# Sequence changes in a nanobody against a Pseudomonas thioredoxin-domain protein

## Starting design and its interface

The target is a thioredoxin domain-containing protein from Pseudomonas, and the sequence used may be one domain of it. The binder is a nanobody of 120 residues. All structures and rankings below are computed; none has been confirmed by experiment.

Target sequence: MSVITIDDETFTVEVHQSKIPVVLAFISDNKASGRMKDVLDELAQDLGGKVKVAQKKFEATGMLEKNYDVQSAPTTLLIQTETVVGQYSSDWFKNKIESSLNL

Starting nanobody sequence: EVQLVESGGGLVQAGGSLRLSCAASGFTVSSKIMYWYRQAPGKEREWVAAIWLNGKTSYADSVKGRFTISRDNSKNTVYLQMNSLKPEDTAVYYCNVELAIDRGGAGNYWGQGTQVTVSS

The predicted pose of the binder on its target:
């Protein structure tokens, strides 16, 4: 289980059609994005099979960014039928995901 | 309050056509990716079509060339034109959108669905 990279062409099949929850992170080259990518790698390793972990290169004028009101990187969503959260510490975010998925 | 109300379903013979409508309120359809899904009896719900903010459309392989998703922004409504219908298209059709709930969150909204039955 590893973090997948998506774009507009793969979003519907990889994210929207996923049968399991998707952690989707919008990332760039800044330090905070680097720390988020480390968290994403840990989530993919620890929760493989229970969540799909995806990342997208942040584009300020991108359609997915507009669709989700993502205004900066890193921003991370939990996509299913329920609510997700944004930029928190890596420990807080990991605990939030595990709690939301009852793990 | 967010609402999605599908209409236009019915009984039609194979080879026929139907146009489904999804009237939306509580958000602007042109600002979101809008989807159609369907669910046949005893099967999992499956994706059918999407229309993106810039008007780009995409379709499941099983409906390409036969179905067209569109929208009318003045009516805040999304459509699914279904041509050359087959018995395999028999299903309840659902309109769907994901909307931001808070900063970094998203929730899925579904309509009640509209039944399409294609007889042979």
């Amino acid at each position: 289980m590893s973090v997948i990279t998506i774009d507009d062409e793969t979003f519907t099949v990889e994210v929207h059609q996923s049968k399991i929850p998707v952690v989707l992170a919008f990332i760039s080259d800044n330090k905070a994005s680097g720390r988020m990518k480390d968290v994403l790698d840990e989530l993919a390793q620890d929760l493989g099979g229970k969540v799909k972990v995806a990342q997208k290169k942040f584009e300020a004028t991108g359609m997915l960014e507009k669709n989700y009101d993502v205004q900066s990187a890193p921003t991370t969503l939990l996509i299913q039928t329920e609510t997700v959260v944004g930029q928190y510490s890596s420990d807080w975010f990991k605990n939030k995901i595990e709690s939301s998925l009852n793990l | 309050e967010v609402q999605l109300v599908e209409s236009g379903g019915g009984l039609v013979q194979a080879g026929g056509s139907l146009r489904l409508s999804c009237a939306a309120s509580g958000f602007t359809v042109s600002s979101k990716i809008m989807y159609w899904y369907r669910q046949a009896p005893g099967k999992e719900r499956e994706w059918v079509a999407a229309i993106w903010l810039n008007g780009k459309t995409s379709y499941a392989d099983s409906v390409k060339g036969r179905f067209t998703i569109s929208r009318d922004n003045s009516k805040n409504t999304v459509y699914l034109q279904m041509n050359s219908l087959k018995p395999e298209d028999t299903a309840v059709y659902y309109c769907n959108v994901e909307l931001a709930i808070d900063r970094g969150g998203a929730g899925n909204y579904w309509g009640q669905g509209t039944q399409v039955t294609v007889s042979s």

Residues are numbered sequentially along each chain.

In the modelled complex, the nanobody lies across two stretches of target helix and a neighboring strand. From CDR1, the Lys32 side chain hydrogen-bonds to the backbone of target Asn67, Ile33 packs against target Phe11 and Asn67, and Tyr35 packs against target His16. From CDR2, Trp52 covers target Asp8, Phe11, Met63 and Leu64, Leu53 lies on target Lys66 and Asn67, Asn54 meets target Met63, and Lys56 forms a salt bridge with target Glu9. From CDR3, Asn96 and Glu98 reach target His16 and Tyr68, while Ala106 and Asn108 sit near target Tyr68 and Gln80. Framework residues Tyr37, Glu44 and Trp47 add contacts with target His16, Lys19, Thr12 and Gln17.

This design is the first incumbent. Each mutant is compared with the incumbent of the moment and replaces it only if it ranks better.

## 1. Mutant Y35R

The change Y35R, in CDR1, ranks worse, and the starting design remains the incumbent. Tyr35 packs on target His16. With Arg35 the model settles on no reliable placement, so the new contacts cannot be read. A plausible reason is that a charged, flexible chain replaces an aromatic ring that suits the histidine.

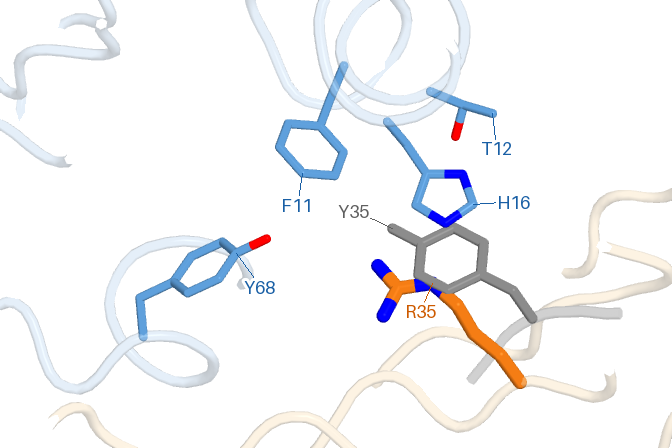
Close-up of Y35R, with the old side chain in gray, the new one in orange and target residues Phe11, Thr12, His16 and Tyr68 in blue. These views use one predicted model apiece and draw its polar contacts as dashes; the text follows the consensus of the predictions, so the two can differ.

## 2. Mutant G107A

The change G107A, in CDR3, is predicted to be neutral, so the incumbent is kept. Neither Gly107 nor Ala107 holds a steady contact with the target. One added methyl group that touches nothing would be expected to matter little.

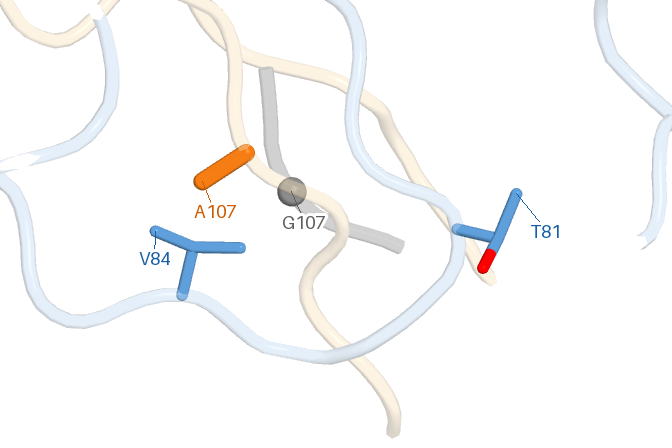
Close-up of G107A, with target residues Thr81 and Val84.

## 3. Mutant N54F

For N54F, in CDR2, the computed effect is again close to nil, and the starting design stays in place. Asn54 packs on target Met63, whereas Phe54 packs on target Lys66 instead. One contact is exchanged for another, which may be why the larger aromatic side chain brings no net gain.

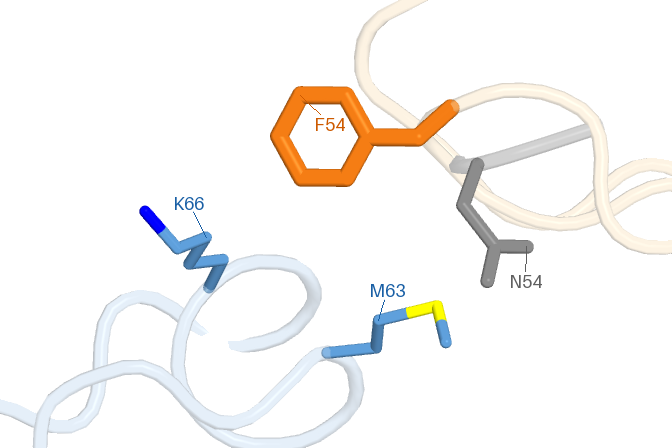
Close-up of N54F, with target residues Met63 and Lys66.

## 4. Mutant W52Y with E98L

Together, W52Y in CDR2 and E98L in CDR3 are predicted to be deleterious, and the incumbent does not change. Trp52 spans target Asp8, Phe11, Met63 and Leu64; Glu98 packs on target His16 and hydrogen-bonds to target Tyr68. The mutant's pose is too uncertain to show what replaces these contacts. The pair puts both a broad hydrophobic contact and a polar one at risk, and this result cannot divide the loss between them.

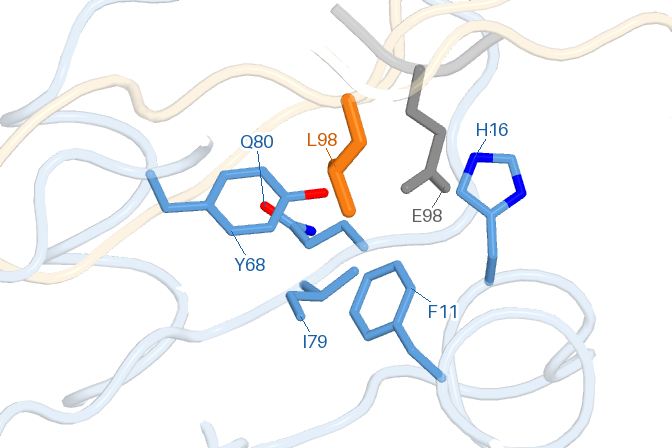
Close-up of E98L, with target residues Phe11, His16, Tyr68, Ile79 and Gln80.

## 5. Mutant S31N with I33T

The CDR1 changes S31N and I33T rank far worse as a pair, leaving the starting design as the incumbent. Ser31 only grazes target Asn67. Ile33 does more: it packs on target Phe11 and Asn67, and its backbone hydrogen-bonds to Asn67. No trustworthy pose emerges for the mutant. Threonine is more polar than isoleucine and so probably a poorer partner for Phe11, but the two changes are not separated here.

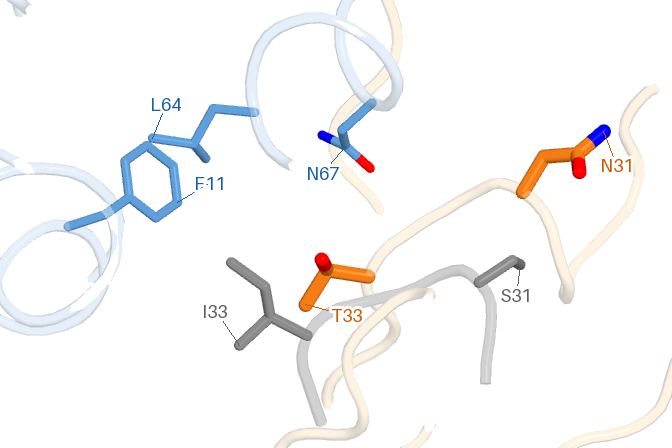
Close-up of I33T and S31N, with target residues Phe11, Leu64 and Asn67.

## 6. Mutant W52Y

Taken alone, W52Y is computed to be strongly unfavorable, and the incumbent holds. This isolates one half of the earlier pair with E98L and shows that changing Trp52 is damaging by itself. The modelled complex is again unreliable, so the lost contacts cannot be listed. Tyrosine is smaller and more polar than tryptophan, and it probably fills the patch around target Phe11, Met63 and Leu64 less well.

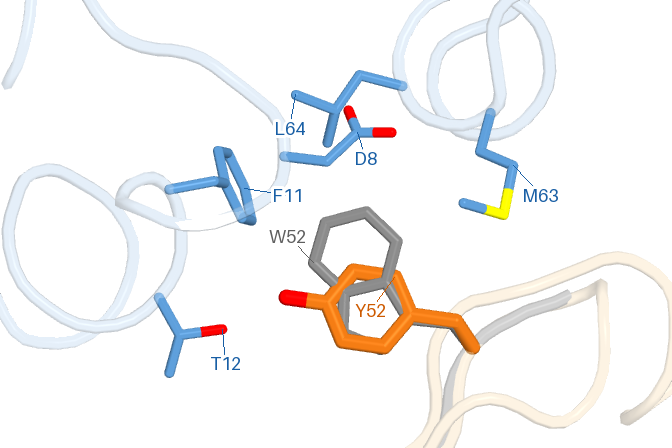
Close-up of W52Y, the mutant laid onto the earlier design's pose, with target residues Asp8, Phe11, Thr12, Met63 and Leu64.

## 7. Mutant L53Y

The neighboring CDR2 change, L53Y, also ranks far worse, and the starting design is retained. Leu53 packs on target Lys66 and Asn67. Tyr53 yields no dependable pose. The bulkier ring may not fit the space that leucine occupies, though without a clear model this remains a guess.

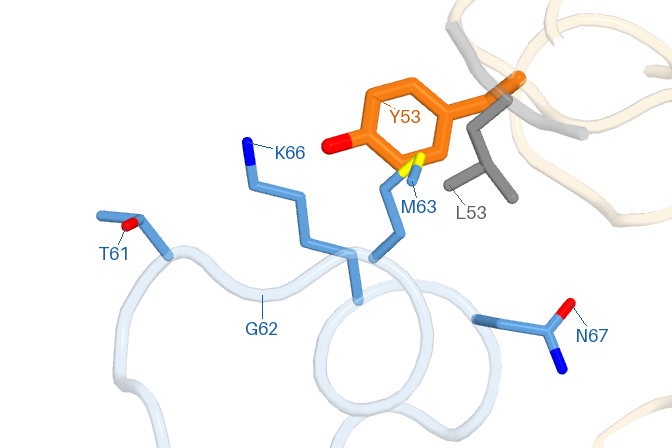
Close-up of L53Y, the mutant laid onto the earlier design's pose, with target residues Thr61, Gly62, Met63, Lys66 and Asn67.

## 8. Mutant D102H

D102H, in CDR3, is expected to make almost no difference, and the incumbent stands. Neither Asp102 nor His102 keeps a steady contact with the target. The side chain's charge and shape both change, but apparently where the target does not register them.

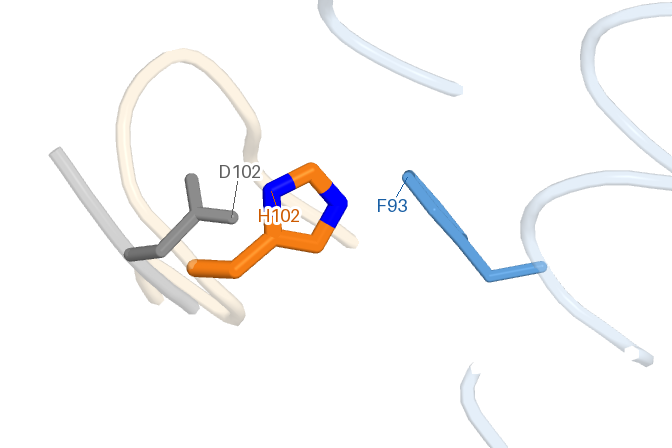
Close-up of D102H, the old binder laid onto the new pose, with target residue Phe93.

## 9. Mutant G105L

The CDR3 change G105L is predicted to be highly beneficial, and this mutant becomes the new incumbent. Gly105 has no side chain and no steady contact with the target. Leu105 packs on target Leu78 and Gln80. The likely gain is hydrophobic contact, with one leucine now lying against another on the target strand.

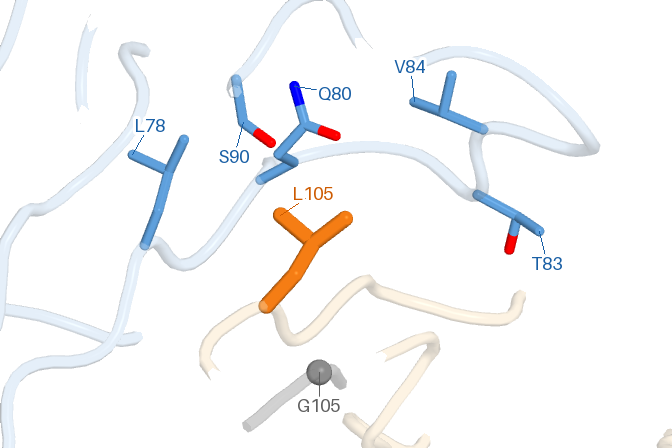
Close-up of G105L, with target residues Leu78, Gln80, Thr83, Val84 and Ser90.

## 10. Mutant N54D with G107Q

Added to the Leu105 design, N54D in CDR2 and G107Q in CDR3 together rank better, so both are carried forward in a new incumbent. The listed contacts hardly move: Asp54 packs on target Met63 as Asn54 does, and Gln107 brushes target Gln80 no more firmly than Gly107. The contacts therefore do not explain the gain, and neither change can be credited separately.

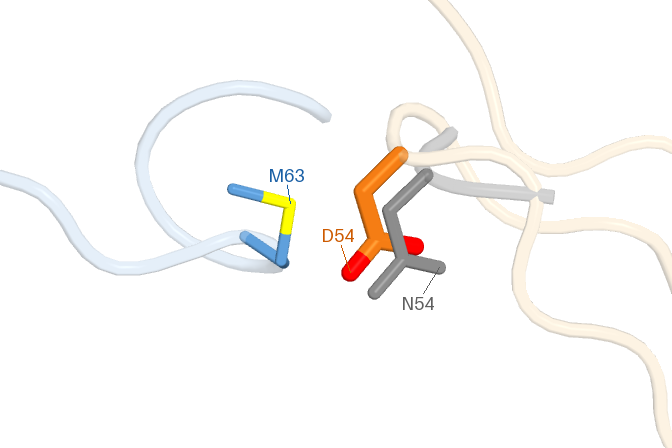
Close-up of N54D, with target residue Met63.

## 11. Mutant S31T

In CDR1, S31T is predicted to be neutral, and the incumbent is unchanged. Ser31 and Thr31 both touch target Asn67 only lightly. The two side chains are similar in size and polarity, which fits the flat result.

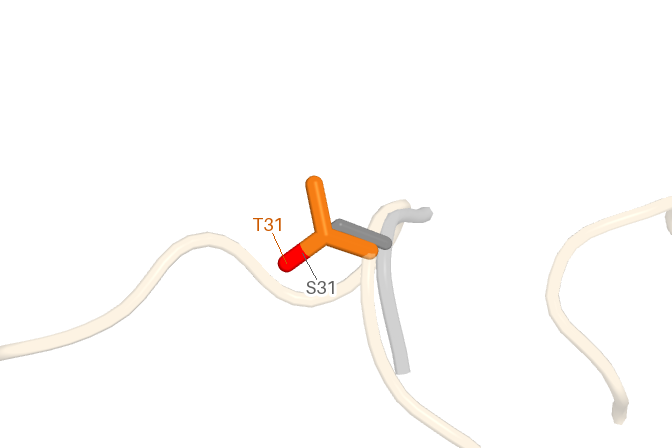
Close-up of S31T, where no target residue is close enough to be drawn.

## 12. Mutant K56R

K56R, in CDR2, ranks level with the incumbent, which is kept. Lys56 makes only slight contact with target Glu9 in this model, while Arg56 forms a salt bridge with target Asp8. Both versions place a positive charge near an acidic pair, so the swap may simply preserve what is useful there.

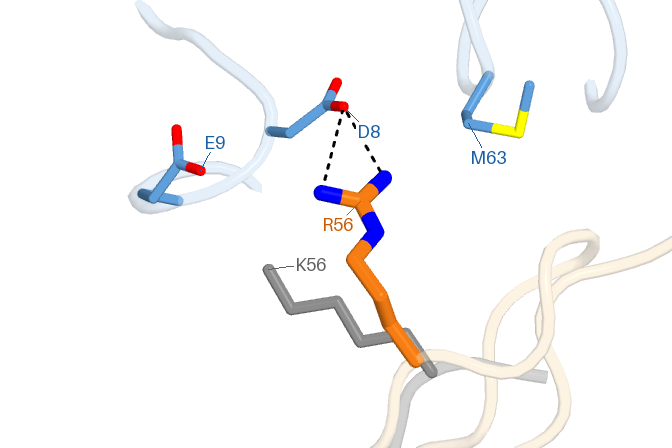
Close-up of K56R, with target residues Asp8, Glu9 and Met63.

## 13. Mutant Y35K with R103L

The combination of Y35K in CDR1 and R103L in CDR3 is expected to hurt badly, and the incumbent remains. Tyr35 now hydrogen-bonds to target Thr12 and packs on Thr12 and His16; Lys35 keeps only the His16 packing. Arg103 has a salt bridge with the target's own Glu98, and Leu103 replaces it with a light touch on target Lys94. Hydrogen bonds from Tyr37 and Asn96 to target His16 also vanish. An aromatic group and a charge pair are lost together, so their shares stay unknown.

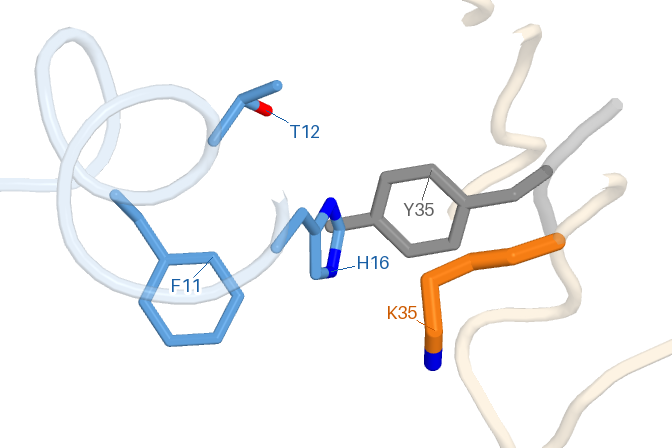
Close-up of Y35K, with target residues Phe11, Thr12 and His16.

## 14. Mutant L53F

L53F, in CDR2, is computed to be highly unfavorable, and the incumbent is not replaced. Phe53 keeps the packing on target Lys66 and Asn67 and even adds target Met63, yet Ile33 loses its contact with target Phe11. Perhaps the larger ring disturbs its surroundings; more contact at one position does not guarantee a better interface.

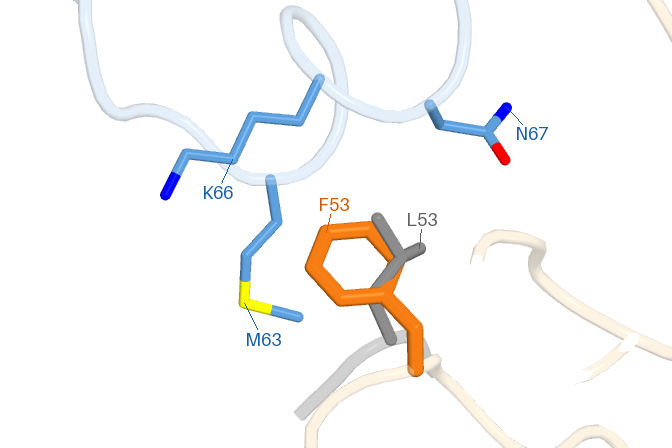
Close-up of L53F, with target residues Met63, Lys66 and Asn67.

## 15. Mutant L105S

Changing the newer CDR3 leucine, L105S ranks worse, and the incumbent keeps Leu105. That leucine packs on target Leu78, Ser90 and Lys94, while Ser105 retains only Leu78. A small polar side chain offers less hydrophobic surface, in keeping with the earlier gain from glycine to leucine.

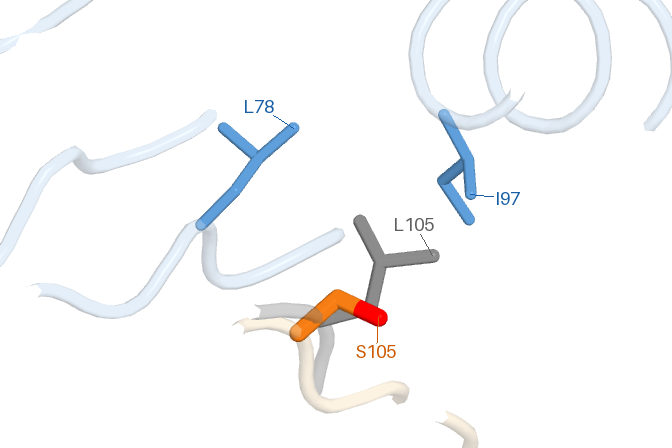
Close-up of L105S, the old binder laid onto the new pose, with target residues Leu78 and Ile97.

## 16. Mutant E98N

The CDR3 change E98N is predicted to be beneficial, and the mutant becomes the incumbent. Binder Glu98 packs on target His16, Tyr68 and Ile79 and hydrogen-bonds to Tyr68. Asn98 keeps the Tyr68 packing and hydrogen bond, gives up His16 and Ile79, and gains a hydrogen bond from its backbone to target Asn67. Nearby, Lys32 now packs on Asn67, and Leu53 shifts from Asn67 to Met63. A compact, neutral polar residue seems to suit this spot.

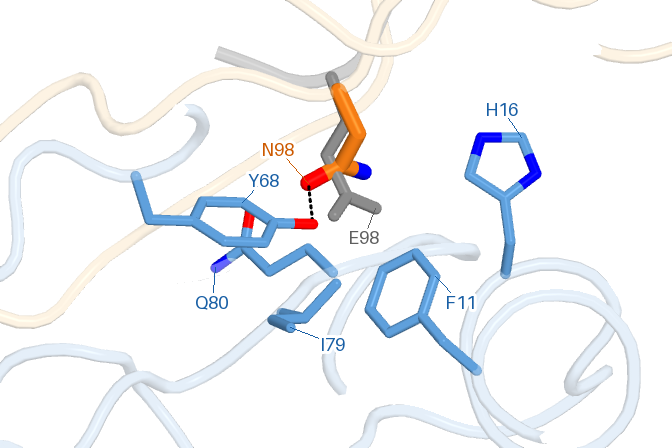
Close-up of E98N, with target residues Phe11, His16, Tyr68, Ile79 and Gln80.

## 17. Mutant K32S

K32S, in CDR1, has no appreciable predicted effect, and the incumbent stays. Lys32 hydrogen-bonds through its side chain to the backbone of target Asn67 and packs on that residue; Ser32 barely reaches it. Leu105 also loses its packing on target Lys94. That so little changes suggests the lysine contact is worth little overall.

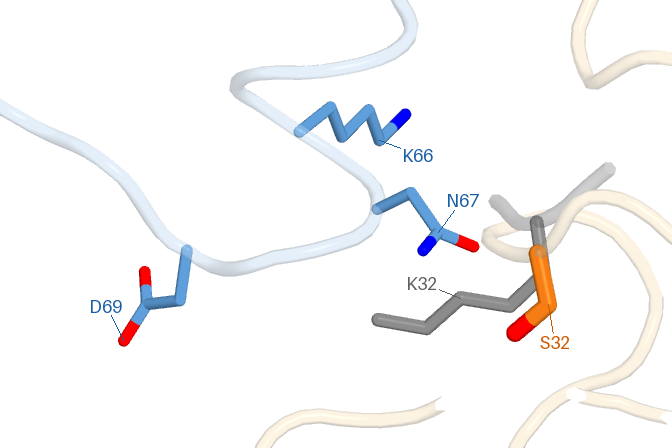
Close-up of K32S, with target residues Lys66, Asn67 and Asp69.

## 18. Mutant N98D with N108S

With N98D and N108S, both in CDR3, the mutant ranks about even, and the incumbent is retained. Asp98 keeps the hydrogen bond and packing with target Tyr68 but loses the backbone bond to target Asn67. Ser108 gains a backbone-to-backbone hydrogen bond with target Gln80 and packs on target Thr81, where Asn108 made only light contact. Gains and losses may cancel, though the pair does not reveal either change's own effect.

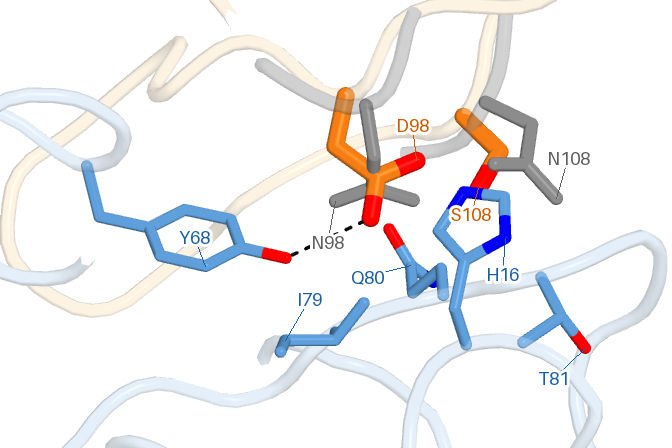
Close-up of N98D and N108S, with target residues His16, Tyr68, Ile79, Gln80 and Thr81.

## 19. Mutant Y35T

Y35T, in CDR1, is predicted to be deleterious, and the incumbent is unchanged. Tyr35 bonds to target Thr12 and packs on Thr12 and His16, whereas Thr35 barely meets His16. Tyr37 and Asn96 lose their side-chain hydrogen bonds to His16 as well, despite new packing by Trp47 on that histidine. Threonine is probably too small to replace the aromatic ring.

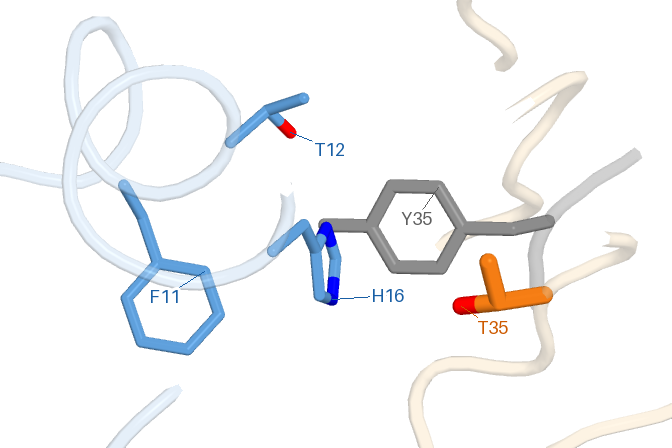
Close-up of Y35T, with target residues Phe11, Thr12 and His16.

## Final design

The best design is the E98N mutant, which carries N54D, E98N, G105L and G107Q relative to the start and is predicted to rank far better than it.

Final nanobody sequence: EVQLVESGGGLVQAGGSLRLSCAASGFTVSSKIMYWYRQAPGKEREWVAAIWLDGKTSYADSVKGRFTISRDNSKNTVYLQMNSLKPEDTAVYYCNVNLAIDRGLAQNYWGQGTQVTVSS

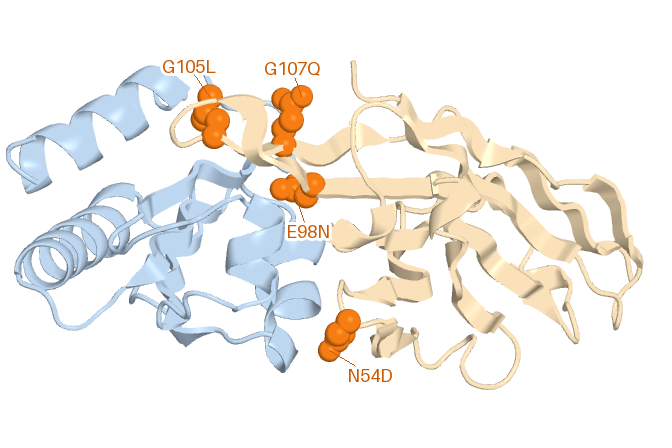
The whole final complex, with the target in pale blue, the binder in pale orange and the side chains that differ from the start as orange spheres.

## What this target wants from a binder

The predictions favor a hydrophobic and aromatic core with polar contacts around it. Position 52 calls for tryptophan against target Phe11, Met63 and Leu64; tyrosine alone is costly. Position 53 favors leucine, since both larger aromatic residues tried there rank far worse. Position 35 favors tyrosine beside target Thr12 and His16: arginine and threonine each rank worse, and lysine does so alongside R103L. Ile33 probably matters through target Phe11, but its only test included S31N.

In CDR3, position 105 wants a hydrophobic side chain against target Leu78, with leucine ranking above both glycine and serine. Position 98 favors a small polar residue that can bond to target Tyr68. Asparagine ranks above glutamate, aspartate appears tolerable alongside N108S, and leucine was tried only together with the harmful W52Y.

Other positions look forgiving. Position 56 accepts either lysine or arginine near target Asp8 and Glu9, and positions 31 and 32 tolerate S31T and K32S. Asp54 and Gln107 belong to a favorable pair whose separate effects are unresolved. The choices to avoid are shrinking or charging Tyr35, trimming Trp52, enlarging Leu53 and removing the hydrophobic side chain at 105.